A designed antibody Fv against a Nitrosotalea Roadblock/LAMTOR2 domain

The surface covered by this binder spans several strands of a Roadblock/LAMTOR2 domain-containing protein from Nitrosotalea, together with neighboring loops and parts of two helices. It mixes exposed hydrophobic side chains with polar and acidic ones. The structures and binding outcomes described here are all computational predictions, and none has been measured in the laboratory.

Target sequence: MEIDPKIRFATIFDMTGQVLFSAHREGVVNLLSPEESQKSLHLAINAWKSRNEVSDKIGKGKYALVEYEKLKRITMPLDSEHILYITTDVEADHGPIIYRALRLKHDALHTPEGMP

Starting Fv: VH: QVQLVQSGAEVKKPGASVKVSCKASGYIRKSGQGSWVRQAPGQGIEWMGWIIAAYGLENYAQKVQGRVTMTTDRSTSTAYMDLRSLRSDDTAVYYCARSPNPKNPGSGDYRTMSVWGQGTTVTVSS VL: DVVMTQSPLSLPVTLGQPASISCRSSQSLVDQFGNILLNWFQQRPGQSPRRLIYKASNRDSGVPDRFSGSGSGTDFTLKISRVEAEDVGFYYCMQNLSLSWTFGGGTKVEIK

Predicted complex (target, then binder):
Amino acid sequence: MEIDPKIRFATIFDMTGQVLFSAHREGVVNLLSPEESQKSLHLAINAWKSRNEVSDKIGKGKYALVEYEKLKRITMPLDSEHILYITTDVEADHGPIIYRALRLKHDALHTPEGMP
Amino acid sequence: QVQLVQSGAEVKKPGASVKVSCKASGYIRKSGQGSWVRQAPGQGIEWMGWIIAAYGLENYAQKVQGRVTMTTDRSTSTAYMDLRSLRSDDTAVYYCARSPNPKNPGSGDYRTMSVWGQGTTVTVSS
Amino acid sequence: DVVMTQSPLSLPVTLGQPASISCRSSQSLVDQFGNILLNWFQQRPGQSPRRLIYKASNRDSGVPDRFSGSGSGTDFTLKISRVEAEDVGFYYCMQNLSLSWTFGGGTKVEIK
Repeated sequence: MEIDPKIRFATIFDMTGQVLFSAHREGVVNLLSPEESQKSLHLAINAWKSRNEVSDKIGKGKYALVEYEKLKRITMPLDSEHILYITTDVEADHGPIIYRALRLKHDALHTPEGMP
Repeated sequence: QVQLVQSGAEVKKPGASVKVSCKASGYIRKSGQGSWVRQAPGQGIEWMGWIIAAYGLENYAQKVQGRVTMTTDRSTSTAYMDLRSLRSDDTAVYYCARSPNPKNPGSGDYRTMSVWGQGTTVTVSS
Repeated sequence: DVVMTQSPLSLPVTLGQPASISCRSSQSLVDQFGNILLNWFQQRPGQSPRRLIYKASNRDSGVPDRFSGSGSGTDFTLKISRVEAEDVGFYYCMQNLSLSWTFGGGTKVEIK
């Protein structure tokens, strides 16, 4: 997470919207209001629920990228209960960021649920 | 409920290392966040680091960066804090703490240190 | 690092009277979702710390309602509406907005 200076925020949350982990780049001001950010978080949860509904036919979704004129947003399921939610500067190279995020997902999938 | 039980008191000489254990009883989510703090005699609480072992995520306080390693052993439900190159000012009570396994909105793991171990006294003296 | 400054350092109180502890951060503790990532901990003599308040104003389970937290931005307050003998000890604020967590210096609450 400290790996790319173009990441503005990185958050891991569960399917109810509870935040597990958050990292904020110092000095960065959120372009969205807190209410808009909450709506965006819940939209991401609902989108991944929908993607899971068709996974039997086309496979599990790996990640989603949305490029806005002023920022990029990357989301992906880490496991059955958690979503990684990354916001970057628009100049960020999202390829390496996505690759590293997929490595976190791989590690999460190989950690048994309920282990300390 | 979850309980954290730490290893017993240690007396060390400067330059040695200490490894404090913190064993959890009860259910703990794999994505939970663990943390360690210390408290020198008569002093306040000093954060040492946190770890989310399931994702390989960790961060350490600058004062101990390079001398501390935090790990977990999932088979024994035990967390470890290994502090190397001990100095007399490392004399303190060391606490492990862990985020809860919450169901409430906005009370995620990094909101933080709801379950505490009993403390482990480490004395560094020549 | 985010600097956390507590005042007073020592707070002698009379049983049954209110007590108020201040905490100030060197930068805003509000995250992108509007959460205020400030916590309050109590440490009774000879015991491990215990979380009282999370997200500035939310009482932890089992914490008496005489404890309340308030504040936003960089200035925060923990209040005890009616101090009881069991409230003697140290109180610490702590921020977990940044990757490096920091505690305030602590406030000793003692009975006059």

Binder residues are marked HC (heavy chain) or LC (light chain) and numbered sequentially along each chain. Each trial is compared with the parent, the best design up to that point.

(1) Mutating HC Tyr55 to Phe and LC Asp31 to Ser is favored by the calculation. The CDR-H2 ring gives up a hydrogen bond to target Asp79 and contact with Ala108, but stays against Ile12 and Leu78 and now meets His82. This largely nonpolar site may have little need of a hydroxyl. LC residue 31 only grazes target His24 in either form, while neighboring LC Gln32 gains packing there. The pair, whose effects cannot be separated, enters the parent.

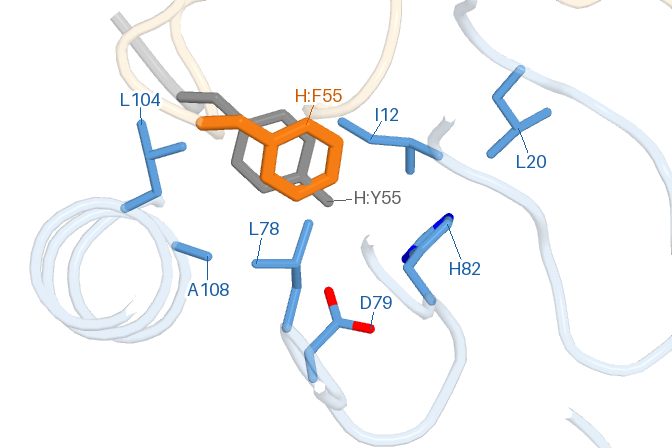
HC Tyr55 to Phe near target Ile12, Leu78, Asp79 and His82, with the old side chain gray, the new one orange and the target residues blue. Throughout, dashed lines are the polar contacts of just the one model drawn; some don't hold up in repeat predictions, and the text doesn't count them.

(2) With HC Phe55 to Lys and LC Leu97 to Asp, the design is predicted to bind far worse. No reliable pose emerges. In the parent, HC Phe55 covers target Ile12 and Leu78, while LC Leu97 in CDR-L3 lies against target His24 and shares a main-chain hydrogen bond with it. Introducing charge at both packing sites plausibly explains the loss.

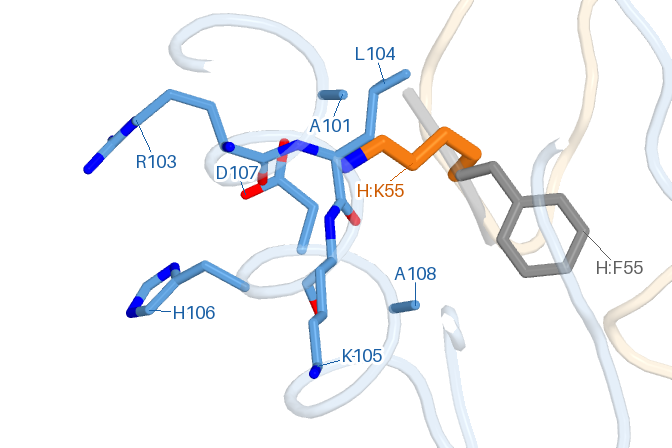
HC Phe55 to Lys, laid onto the parent's pose, near target Leu104, Asp107 and Ala108.

(3) LC Gln32 to Ala and LC Phe33 to His together are strongly disfavored by the calculation. The binder's placement becomes uncertain. These CDR-L1 residues make extensive contacts in the parent: the glutamine packs against target Phe9, His24 and Asn30 and hydrogen-bonds to Thr11, and the phenyl ring sits among Thr11, Val19, Ser37, Gln38 and Leu41. Alanine lacks the reach, and histidine is smaller and more polar than phenylalanine, so either could be responsible.

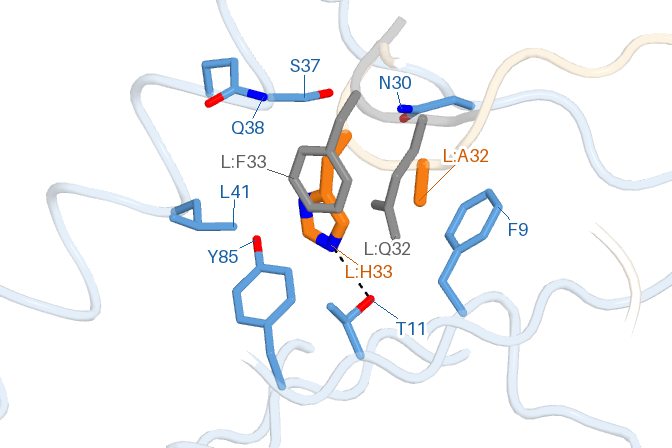
LC Gln32 to Ala and LC Phe33 to His among target Phe9, Thr11, Asn30, Ser37 and Leu41.

(4) Changing HC Ile52 to Phe and HC Tyr110 to Asn leaves the modelled interaction about as strong as before. Both isoleucine and phenylalanine at HC 52 rest on target Phe21. The shorter asparagine in CDR-H3 loses contact with target Val19, while HC Tyr27 gains a hydrogen bond to target Glu113. The mutations may be individually mild or may cancel, and neither is kept.

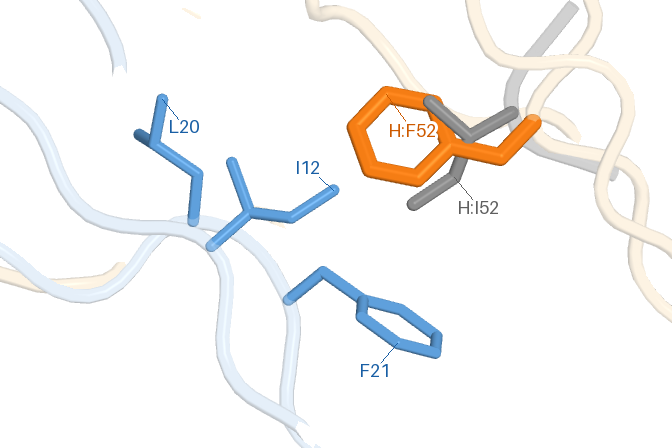
HC Ile52 to Phe beside target Ile12, Leu20 and Phe21.

(5) The combination of LC Ser31 to Thr and LC Phe33 to Asn is far inferior by the score. It yields no dependable pose. Since the serine only skims target His24, the likelier cause is the exchange of a phenyl ring for a small amide beside target Val19 and Leu41.

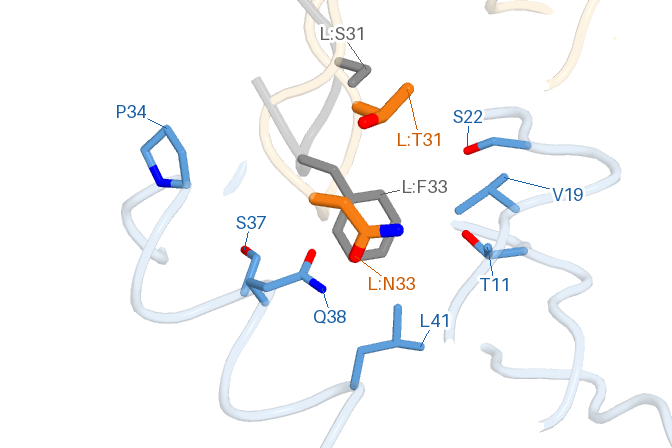
LC Ser31 to Thr and LC Phe33 to Asn near target Thr11, Val19, Ser37 and Leu41.

(6) HC Leu57 to Phe, paired with LC Ser31 to Lys, is predicted to destabilize the complex severely. The model cannot settle on a binding mode. The leucine packs against target Phe21 and Leu104, where a rigid ring might not fit. Equally, a long, charged lysine might disturb CDR-L1 beside target His24.

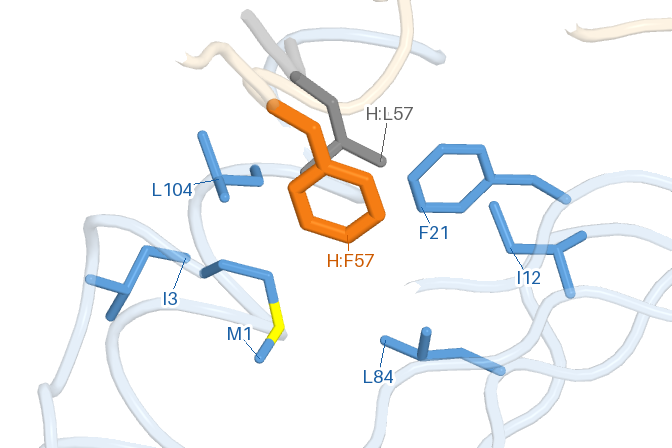
HC Leu57 to Phe near target Met1, Ile3, Phe21 and Leu104.

(7) The modelled interaction gets much weaker with HC Phe55 to Asp and LC Gly34 to Phe. Again there is no trustworthy pose. Aspartate would put a carboxylate against target Ile12 and Leu78, close to acidic Asp79. The glycine, which just brushes target Pro34, may also provide room or a loop conformation that phenylalanine cannot.

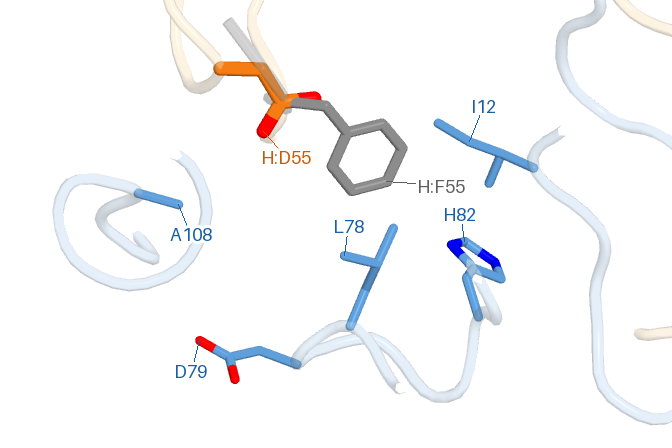
HC Phe55 to Asp near target Ile12, Leu78, Asp79 and His82.

(8) A design carrying HC Arg29 to Pro and LC Phe33 to Tyr is predicted to bind worse. Proline removes the CDR-H1 salt bridge to target Glu81. Tyrosine retains all the phenylalanine's packing and adds a hydrogen bond to target Thr11. The contacts therefore point toward the lost salt bridge, although burying the hydroxyl could also carry a cost.

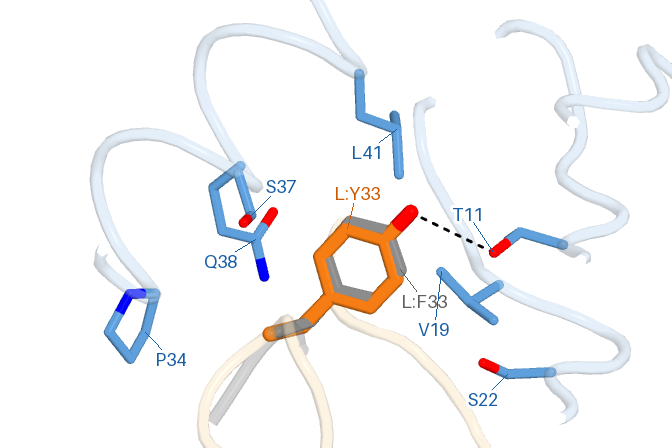
LC Phe33 to Tyr among target Thr11, Val19, Ser37, Gln38 and Leu41.

(9) HC Glu58 to Phe with HC Gly108 to Asn is superior by the score. The mutated residues' own contacts explain little: HC 58 remains at the fringe of target Met1, and the asparagine only just reaches target Val19. Elsewhere, HC Tyr110 gains packing on target Ser22 and LC Gln27 on target Glu26, while HC Lys30 leaves target Glu113, suggesting a small repositioning. Both mutations are carried forward.

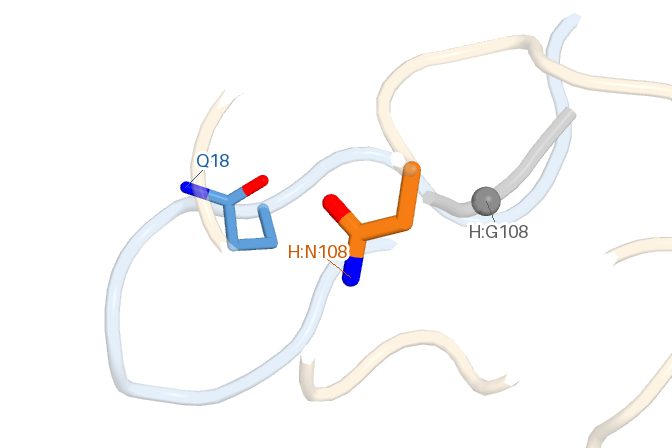
HC Gly108 to Asn near target Gln18, with the earlier binder laid onto the new pose.

(10) The calculation is essentially indifferent to HC Tyr110 to Gln combined with LC Val30 to Gln. The tyrosine's packing on target Val19 and Ser22 gives way to glancing contacts along that strand, and LC 30 stays peripheral, near target His24. As in trial 4, the tyrosine appears replaceable. The parent is retained.

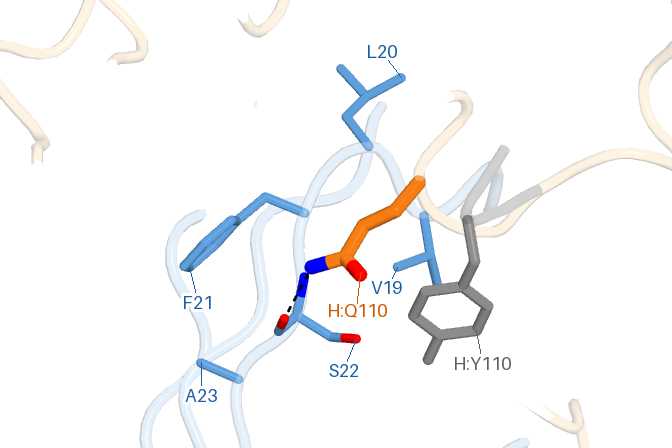
HC Tyr110 to Gln alongside target Val19, Leu20, Phe21 and Ser22.

(11) Replacing HC Tyr110 with Asn and LC Phe33 with Ile is predicted to destabilize the complex greatly. Isoleucine keeps only target Val19 among the ring's packing partners, though it gains a backbone hydrogen bond to Gln38. LC Gln32 also loses hydrogen bonds to target Thr11 and Asn30. The asparagine scarcely meets the target, but was tolerated in trial 4, so suspicion falls on LC 33, where hydrophobicity alone seems insufficient.

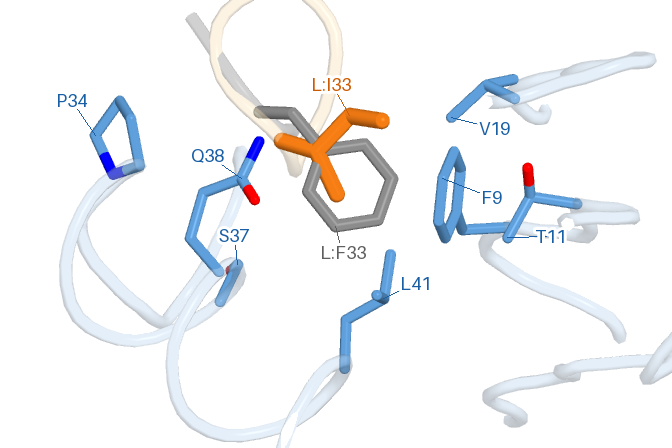
LC Phe33 to Ile among target Phe9, Thr11, Val19, Gln38 and Leu41.

(12) With HC Lys30 to Arg and LC Leu97 to Tyr, the modelled interaction gets stronger. Neither basic residue holds a steady target contact. Tyrosine preserves the packing and main-chain bond at target His24 and adds another backbone hydrogen bond to it, making it the likelier contributor, though it is not tested alone. LC Phe33 gains contact with target Phe9, while LC Gln32 loses its bond to target Thr11 and HC Tyr110 its packing on target Ser22. The pair joins the parent.

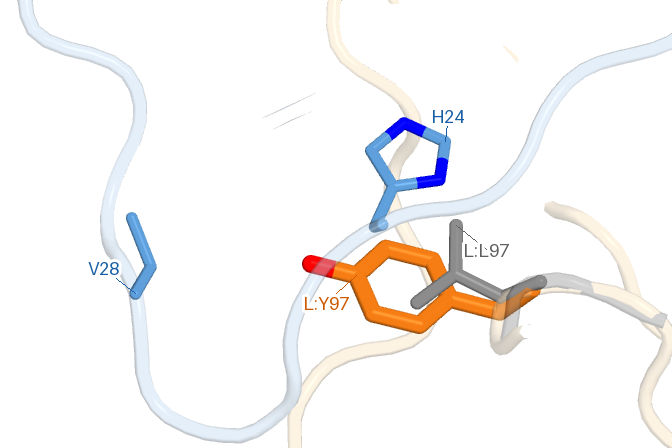
LC Leu97 to Tyr beside target His24 and Val28.

(13) HC Ala54 to Lys and LC Val30 to Leu make no appreciable difference to predicted binding. Lysine forms a new salt bridge with target Asp79, and leucine makes faint contact with target Asn30. The ion pair may do little more than repay the cost of desolvating and ordering its charges. Neither mutation is adopted.

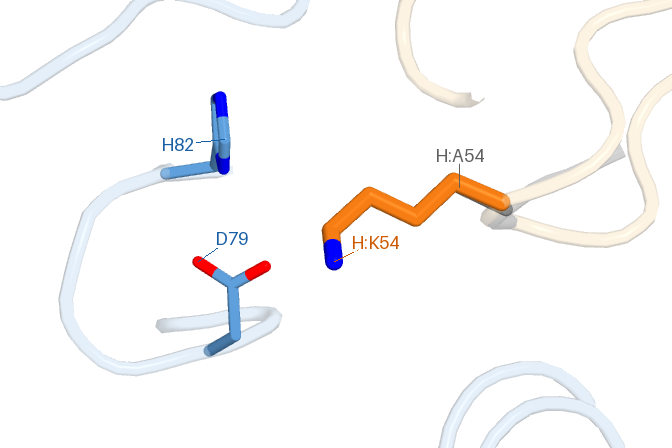
HC Ala54 to Lys near target Asp79 and His82.

(14) HC Gln33 to Ile together with LC Gln27 to Arg is heavily disfavored by the calculation. Isoleucine gains packing on target Phe21, but HC Leu57 loses target Leu104. LC Gln27 lies against target Glu26 and hydrogen-bonds to the backbone of Gly27, whereas arginine merely skirts this loop. A well-placed amide may suit it better than a positive charge, particularly with target Arg25 nearby.

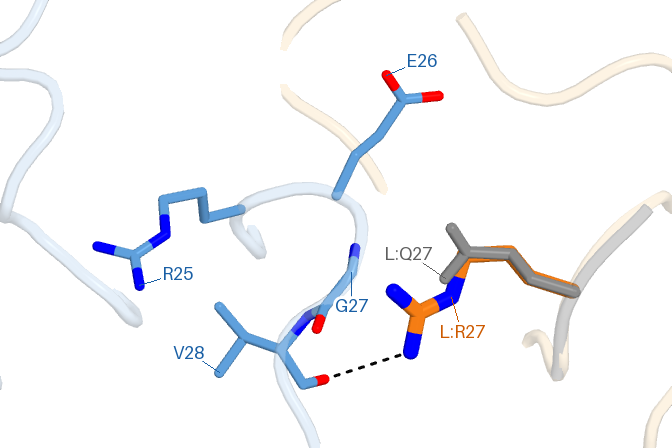
LC Gln27 to Arg beside target Arg25, Glu26, Gly27 and Val28.

(15) HC Phe58 to Ile plus LC Phe33 to Ser is predicted to bind much worse. Serine loses all the ring's packing and only grazes target Pro34, while HC 58 remains marginal. HC Leu57 also parts from target Leu104. New backbone hydrogen bonds to target Gln18 and Asn30 do not compensate, and the vacated aromatic site is the probable cause.

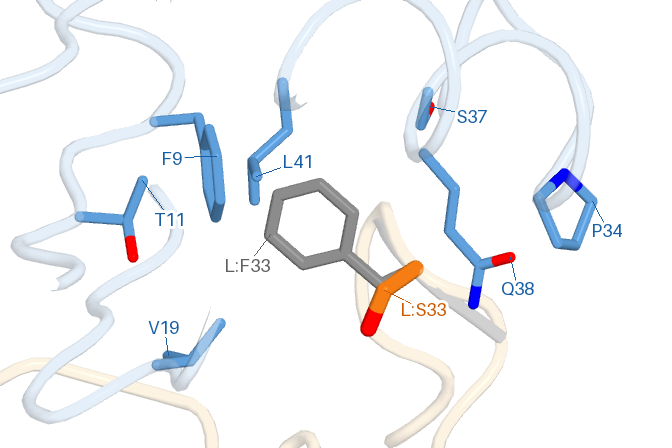
LC Phe33 to Ser near target Phe9, Val19, Pro34 and Leu41.

The best design comes from trial 12. It carries HC Arg30, Phe55, Phe58 and Asn108 with LC Ser31 and Tyr97, has a confidently modelled interface, and is far superior to the starting Fv by the score.

Final Fv: VH: QVQLVQSGAEVKKPGASVKVSCKASGYIRRSGQGSWVRQAPGQGIEWMGWIIAAFGLFNYAQKVQGRVTMTTDRSTSTAYMDLRSLRSDDTAVYYCARSPNPKNPGSNDYRTMSVWGQGTTVTVSS VL: DVVMTQSPLSLPVTLGQPASISCRSSQSLVSQFGNILLNWFQQRPGQSPRRLIYKASNRDSGVPDRFSGSGSGTDFTLKISRVEAEDVGFYYCMQNYSLSWTFGGGTKVEIK

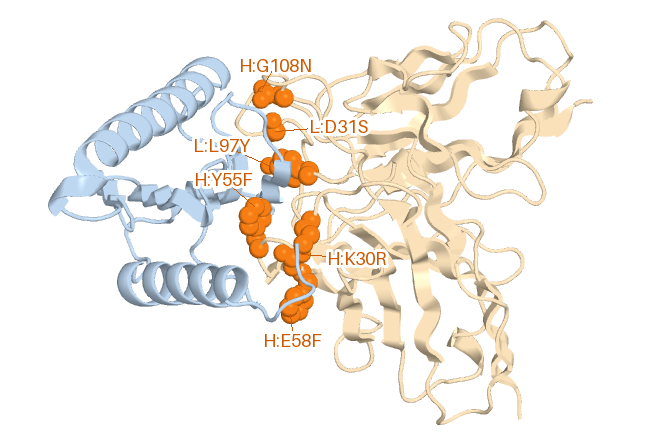
The final complex, with the target pale blue, the binder pale orange and side chains that differ from the start as orange spheres.

Because every trial pairs two mutations, preferences at single positions remain inferences. The predictions most consistently favor phenylalanine at LC 33, filling the site around target Phe9, Val19 and Leu41; every design replacing it fares worse, least so with tyrosine. Beside it, they favor keeping LC Gln32, with LC Tyr97 at target His24 and LC Gln27 at the Glu26 loop. In the heavy chain they favor nonpolar coverage: HC Phe55 on target Ile12 and Leu78, HC Trp50 and Ile52 on target Phe21, and HC Leu57 on target Leu104. HC 110 and LC 30 appear permissive. The changes to avoid, by these predictions, are charge at HC 55 or LC 97, a smaller side chain at LC 33, and trading established packing for new polar contacts.